User: The target is bacterial Fumarase D: MISERVSDAYVYGEICQAIGRAAVLLCKSGEPVTKEAIQVMLEIYWEQQNDDFMNVIYEKAINALD
The starting design is an antibody Fv: VH: EVHLVESGGGLVQPGRSLRLSCAASGFTISKSSQHWVRQAPGKGLEWVSDIRGFRGRKGYADSVKGRFTVSRDNAKNSLYLQMNSLRGEDTAIYYCAKINGFPPFVPSFYSSVWGQGTTVTVSS VL: DIQMTQSPILLSASVGDRVTITCRASQSGTHRLNWYQQRTNGSPRLLIYAASNLQSGVPSRFSGSGSGTDFTLTINSLQPDDEADYYCQQHEITPQWTFGAGTRLEIK

Structure prediction before any mutation:
């Protein structure tokens, strides 16, 4: 895991953007917008790339919706 | 090359337990979603269970909920299905499947890889 | 539970024909629908994902259409290798898949 000097505010912004993008895409596809559906979307994004920073963002976003 | 190989099927009496394995090669099992799908003799396909994500989110069909447990071992790159309290209606070929690229608005290519199946017969 | 009703259950056709298999979901919704082919003694093979997208390596004579509750798989210019069972499968974002009962396609 990359330990970064990135501010907490920047990380929080990335988490919110990931959640927001997932919610918008669910709306556009006609899928129900529920916290479970957003979590599944974020799990799919997590599965489809190997960027260490973005992995942390998706993991935090998924957990934030618990 | 991506491969899935099921094993652990056999003949068991009702009420007994059996554990199926699905060995994955060519990809990292934790970086995709895995499914168990079964097919009773002469019948269609029936979804049984899945596992996905870094936390291993699990799902079960109502017909198996409480009796079956899906799991994975990332070190062995393997998927498991623990089947307890087996019944005659659990008799089937059990397939494991790898599904990626869903939902359709995700940019990566959708893929579906299935194993050859392992046969479970529950007979009194 | 969402139920998928396929029709016909059995379809008999000749090489070169255009055939249509339909799948109806019991509830109107946002479900994405996949189509699978299963030849005798074979594992399922994905043909169409999300109602209308052709999977890589699948011949272009296969196509899918539909939305909401009604979905169609069409095979143009039927080939002998198309003899198989065909299944629709609905796929919600949350994890319950449901398969149709299947359509057996026989080639005369």
């Amino acid at each position: 895991m990359i330990s970064e000097r990135v501010s907490d505010a920047y990380v929080y912004g990335e988490i919110c953007q990931a959640i927001g993008r997932a919610a918008v895409l669910l709306c556009k596809s006609g899928e129900p917008v529920t916290k479970e559906a957003i979590q599944v979307m974020l799990e799919i994004y997590w599965e489809q790339q190997n960027d260490d920073f973005m992995n942390v963002i998706y993991e935090k976003a998924i957990n934030a919706l618990d | 090359e991506v491969h899935l190989v099921e094993s652990g099927g056999g003949l068991v009496q009702p009420g007994r337990s059996l554990r199926l394995s699905c060995a994955a090669s060519g990809f990292t099992i934790s970086k995709s979603s895995q499914h168990w799908v079964r097919q009773a003799p002469g019948k269609g396909l029936e979804w049984v269970s899945d596992i996905r994500g870094f936390r291993g989110r699990k799902g079960y069909a109502d017909s198996v909920k409480g009796r079956f447990t899906v799991s994975r071992d990332n070190a062995k790159n393997s998927l498991y299905l623990q089947m307890n309290s087996l019944r005659g209606e659990d008799t089937a070929i059990y397939y494991c499947a790898k599904i990626n690229g869903f939902p359709p608005f995700v940019p990566s290519f959708y893929s579906s890889v299935w194993g050859q199946g392992t046969t479970v017969t529950v007979s009194s | 539970d969402i139920q998928m009703t396929q029709s016909p259950i059995l379809l008999s056709a000749s090489v070169g024909d255009r055939v249509t298999i339909t799948c109806r979901a019991s509830q109107s919704g946002t479900h994405r629908l996949n189509w699978y082919q299963q030849r005798t003694n074979g594992s399922p093979r994905l043909l169409i994902y999300a109602a209308s997208n052709l999977q890589s390596g699948v011949p272009s004579r296969f196509s899918g259409s539909g939305s909401g509750t009604d979905f169609t798989l069409t095979i143009n210019s039927l080939q002998p290798d198309d003899e198989a069972d065909y299944y629709c499968q609905q796929h919600e974002i949350t994890p319950q898949w449901t398969f149709g009962a299947g359509t057996r396609l026989e080639i005369k």
How does it sit on the target?

Reply: Every structure and binding outcome here is a prediction from a modelled interface, not a measurement. H: and L: mark the antibody's heavy and light chains, target residues have no prefix, and numbering is sequential along each chain.

The antibody covers a mostly helical surface. In CDR-H2, H:R57 and H:R55 form salt bridges with E43 and D66, while H:F54 lies against W46, E59 and I62. H:K31 in CDR-H1 also reaches W46. CDR-H3 touches L25, S29 and I44, and L:I93 in CDR-L3 rests on a largely hydrophobic patch around L26, V40 and M41.

User: Is L:T94L predicted to strengthen or weaken binding?

Reply: It is predicted to strengthen it, and becomes the running best. Threonine at this CDR-L3 position only grazes E36 and A37, whereas leucine packs against both, probably thanks to its longer nonpolar side chain.

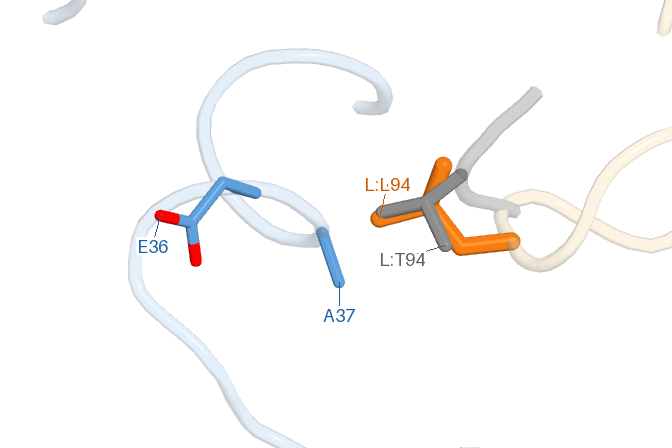
L:T94L beside E36 and A37, with the old side chain gray, the new one orange and target residues blue. Each close-up shows one of several predicted models, with close polar atoms joined by dashes; the description keeps to bonds found in a majority of the models.

User: How does H:R57K look for binding?

Reply: Poor; predicted binding deteriorates, so arginine stays. It hydrogen-bonds to Q39, leans on V40 and pairs with E43. The lysine variant has no reliable pose to inspect, but the result suggests that positive charge alone cannot replace arginine's broad guanidinium group.

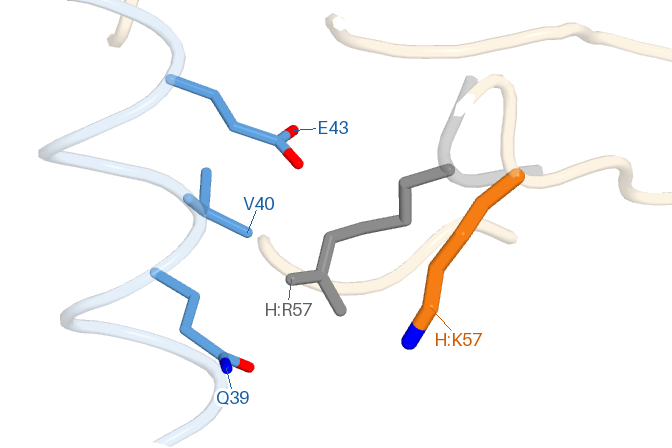
H:R57K with Q39, V40 and E43.

User: Does L:Q96P outperform the running best?

Reply: Yes, it is predicted to, and it carries forward. Neither residue makes steady target contact from this CDR-L3 position. Elsewhere, H:R52 gains a salt bridge with E47 and L:I93 loses its packing against A37. Proline may act through loop shape, though the contacts do not settle the cause.

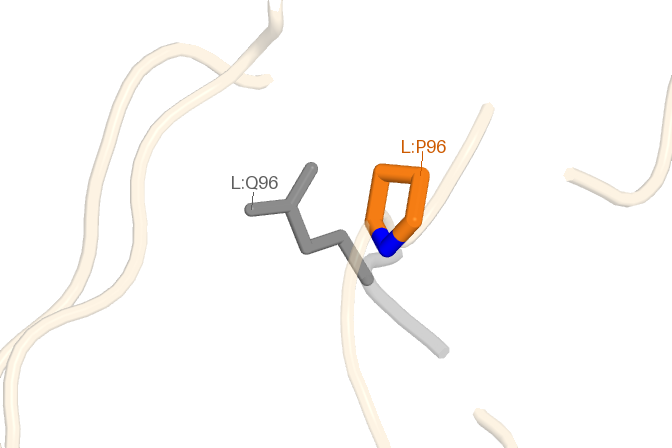
L:Q96P, with no target residue close enough to draw.

User: Is H:R57L expected to strengthen or weaken binding?

Reply: It is expected to weaken it greatly, and is dropped. The variant cannot be placed with confidence. Leucine can supply neither the hydrogen bond to Q39 nor the salt bridge to E43, so together with lysine it points to a need for both arginine's charge and its shape.

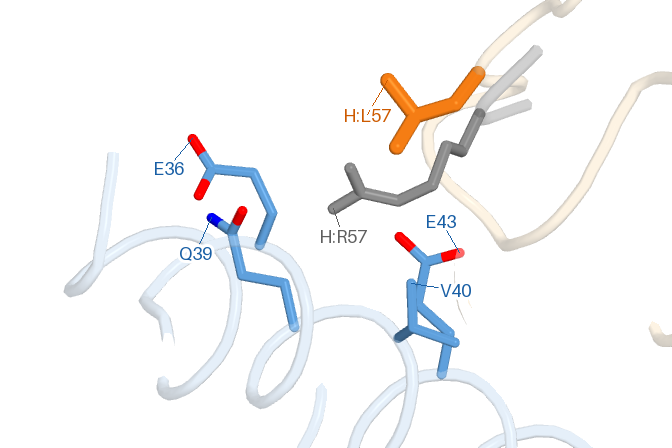
H:R57L with E36, Q39, V40 and E43.

User: How does H:G53Y/H:G101L/H:P103G look?

Reply: Very poor; modelled binding falls sharply, and the running best stands. Beforehand, the H:G53 backbone hydrogen-bonds to E47, H:G101 brushes I44 and Q48, and H:P103 sits against M41, I44 and Y45. No dependable pose emerges afterwards. Added bulk or a looser CDR-H3 could be responsible, but no single substitution can be blamed.

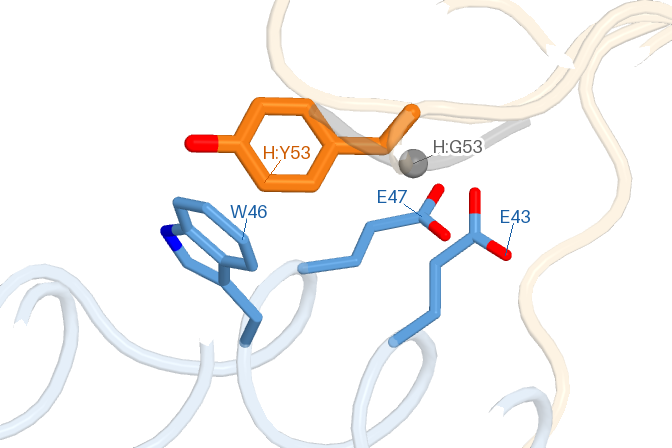
H:G53Y with E43, W46 and E47.

User: Does H:G101A outperform the running best?

Reply: No, they are predicted to perform alike, so glycine stays. It skims I44 and Q48, while alanine skims only I44. The extra methyl group seems tolerated without adding useful packing.

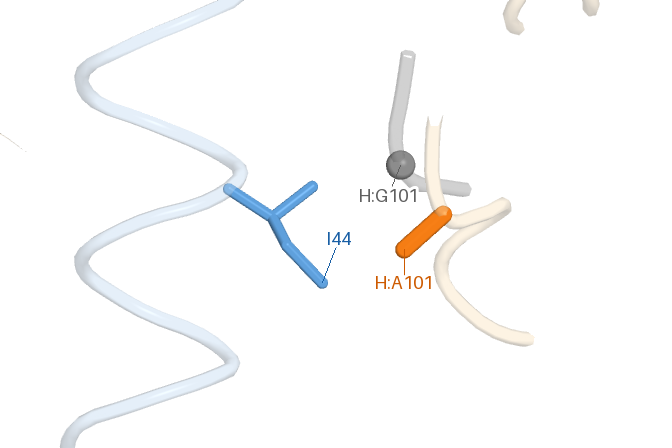
H:G101A beside I44.

User: Is H:G53P predicted to strengthen or weaken binding?

Reply: It is predicted to weaken it severely, and is discarded. Proline packs against E47 but lacks a backbone NH, and glycine's hydrogen bond to that residue disappears. Despite new contacts elsewhere, H:K31 also loses its bonds to N55 and the Q49 backbone.

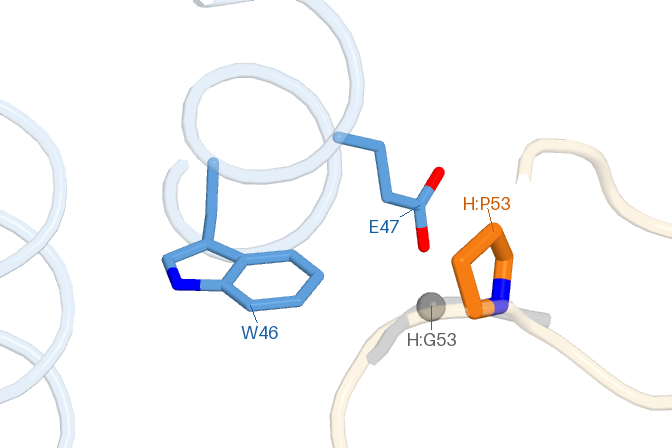
H:G53P near W46 and E47, with the old binder laid onto the new pose.

User: How does H:K31L look for binding?

Reply: Very poor; computed binding drops steeply, so lysine remains. It lies along W46 and E47 and hydrogen-bonds to N55 and the backbones of W46 and Q49. The leucine variant yields no trustworthy pose, plausibly because it lacks the amino group that anchors this network.

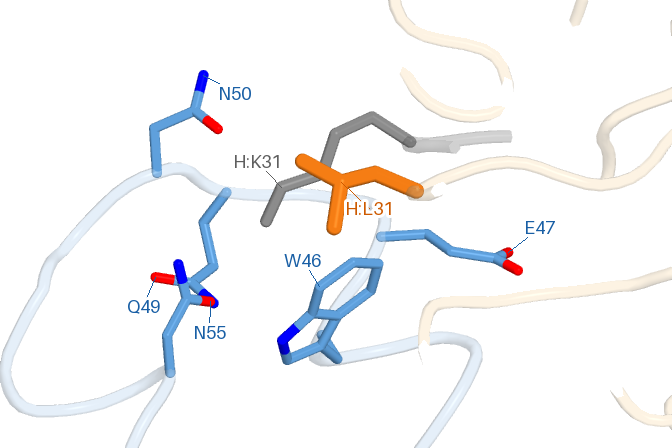
H:K31L near W46, E47, Q49, N50 and N55, with the variant laid onto the earlier design's pose.

User: Does H:G53L outperform the running best?

Reply: No, it is predicted to underperform badly, and is set aside. Leucine packs against W46 and E47, but the backbone bond to E47 goes, and H:K31 loses its hold on W46 and Q49. Like proline and the tyrosine-containing variant, it suggests that larger residues here disturb the surrounding hydrogen bonds.

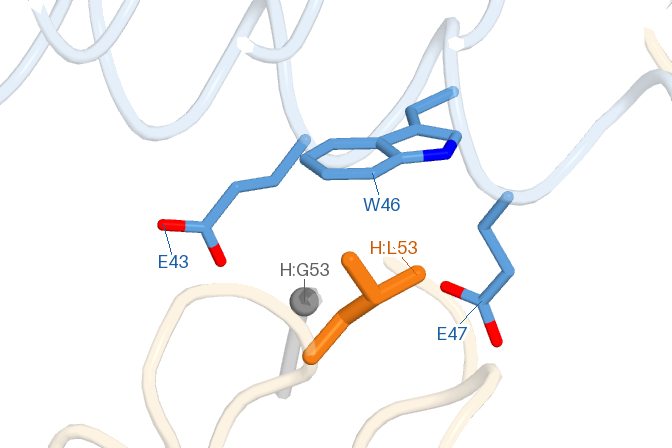
H:G53L with E43, W46 and E47.

User: Is H:P104R expected to strengthen or weaken binding?

Reply: It is expected to weaken it greatly, so proline stays. This CDR-H3 proline rests on M41, whereas arginine finds no stable partner, and the salt bridge from H:R52 to E47 is lost. A compact nonpolar ring probably suits this spot better than a long charged chain.

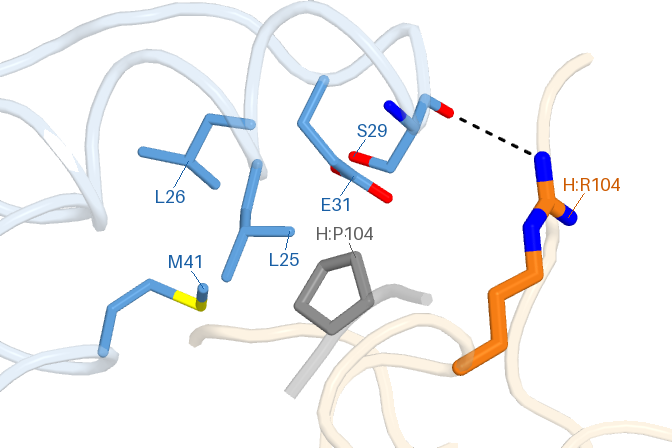
H:P104R with L25, L26, S29, E31 and M41.

User: How does H:F105D/H:V106E/L:E92S look?

Reply: Promising: predicted binding improves, making this the running best. H:D105 gives up phenylalanine's packing against S29 and only grazes L25 and K28. H:E106 forms a salt bridge with R21, where valine has no steady contact. L:S92 replaces a negative charge close to E31 with a hydrogen bond to it, and the L:I93 backbone bonds to E31 too. Better charge matching is a likely reason, but this round isolates none of the substitutions.

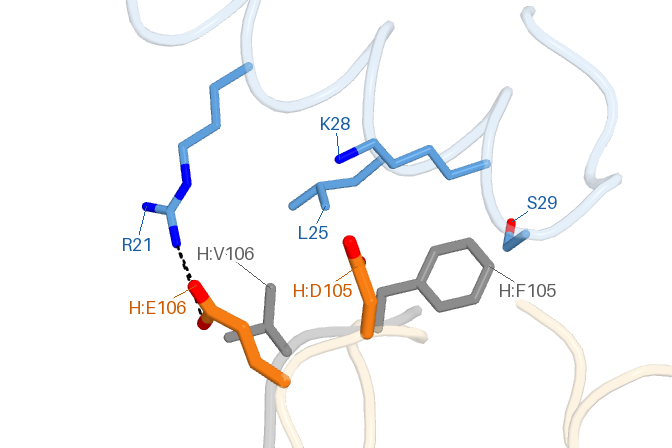
H:F105D/H:V106E with R21, L25, K28 and S29.

User: Does H:I99R outperform the running best?

Reply: No, it underperforms in the prediction and is not kept. Neither side chain steadily engages the target from this CDR-H3 position. H:S33 gains a hydrogen bond to E47 and H:P107 meets S29 and M41, so the contacts leave the decline unexplained.

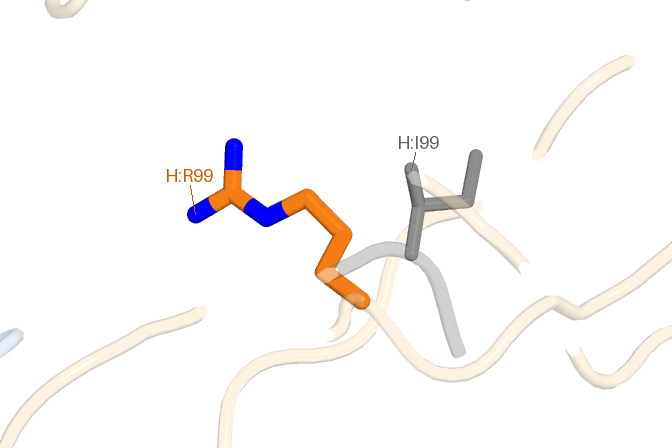
H:I99R, with no target residue near enough to show.

User: Is H:F54P/H:D105I/L:I93L predicted to strengthen or weaken binding?

Reply: It is predicted to weaken it sharply, so none carries forward. H:P54 keeps W46 and I62 but loses E59. H:I105 packs against L25, K28 and S29 more fully than aspartate does. L:L93 keeps V40 and M41 and gains A37, but loses L26 and E31. The bonds from H:G53 to E47 and H:K31 to W46 also vanish. This round alone cannot apportion the damage.

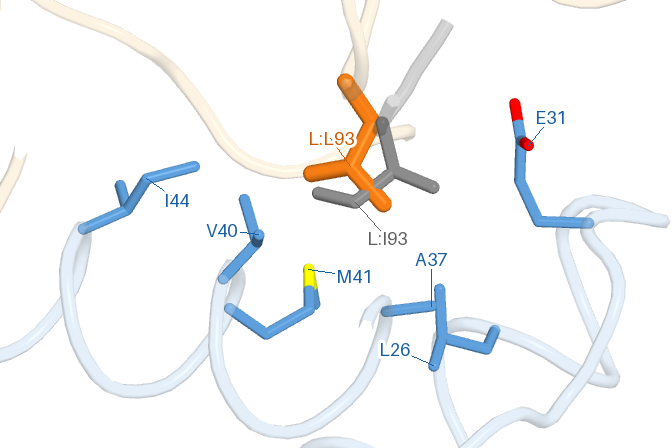
L:I93L with L26, E31, A37, V40, M41 and I44.

User: How does H:F54P look on its own?

Reply: Very poor; modelled binding is far worse, so phenylalanine stays. Its ring spans W46, E59 and I62, while proline reaches only W46. The bonds from H:G53 to E47 and H:K31 to N55 are lost as well. This substitution alone suffices for a large decline, probably through lost packing and a constrained backbone.

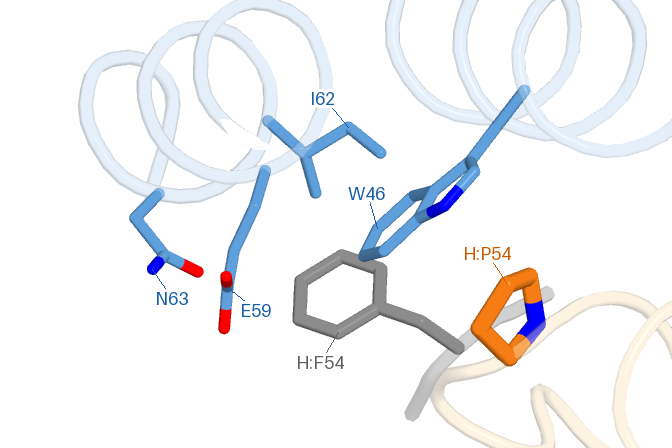
H:F54P with W46, E59, I62 and N63.

User: Does H:P103V outperform the running best?

Reply: No, predicted binding is about the same, and proline is retained. In the running best it now contacts L25, whereas valine meets I44 and Y45, and H:K31 stops packing against E47. One hydrophobic contact appears to substitute for another.

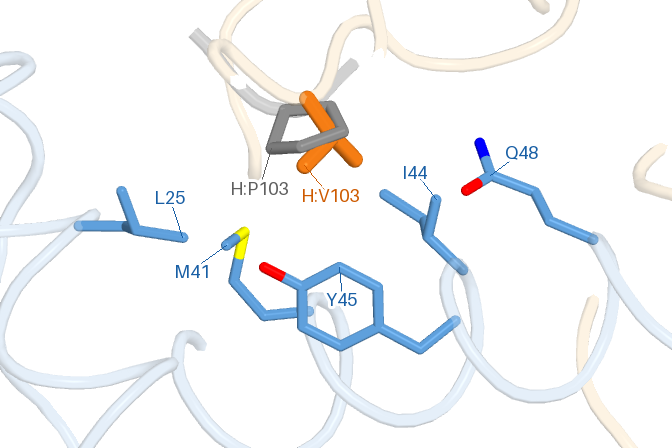
H:P103V with L25, M41, I44, Y45 and Q48.

User: Which design is best overall?

Reply: The one carrying H:F105D/H:V106E/L:E92S/L:T94L/L:Q96P. It is predicted to bind far better than the start, with moderate confidence in its modelled interface.

Its sequence is: VH: EVHLVESGGGLVQPGRSLRLSCAASGFTISKSSQHWVRQAPGKGLEWVSDIRGFRGRKGYADSVKGRFTVSRDNAKNSLYLQMNSLRGEDTAIYYCAKINGFPPDEPSFYSSVWGQGTTVTVSS VL: DIQMTQSPILLSASVGDRVTITCRASQSGTHRLNWYQQRTNGSPRLLIYAASNLQSGVPSRFSGSGSGTDFTLTINSLQPDDEADYYCQQHSILPPWTFGAGTRLEIK

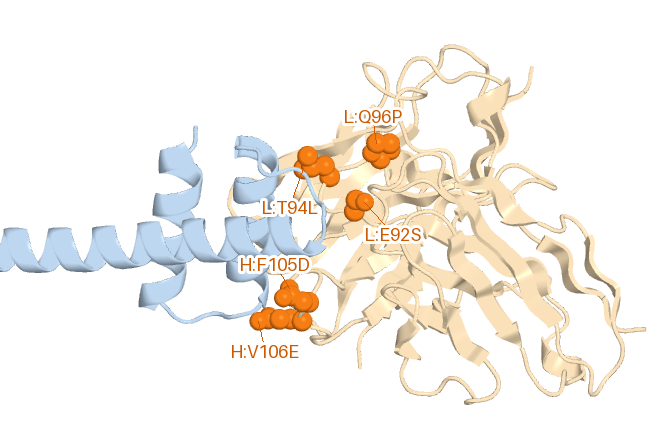
The final complex, with the target pale blue, the binder pale orange and side chains that differ from the start as orange spheres.

User: What does this target want from a binder?

Reply: The predictions favor lysine at H:31 for hydrogen bonds around W46 and N55, glycine at H:53 beside E47, an aromatic ring at H:54 against W46 and I62, and arginine at H:57 for Q39 and E43. H:R52 and H:R55 pair with the acidic E47 and D66. Nonpolar side chains at H:102, L:93 and L:94 cover the surface around V40 and M41, and proline is favored at H:104 and L:96. An acid at H:106 facing R21 and a neutral hydrogen-bond donor at L:92 facing E31 look useful, though they are supported only as a group with H:D105.

The predictions disfavor larger residues at H:53, proline at H:54, leucine at H:31, lysine or leucine at H:57, and arginine at H:99 or H:104. Around E47, extra packing appears not to repay the loss of hydrogen bonds.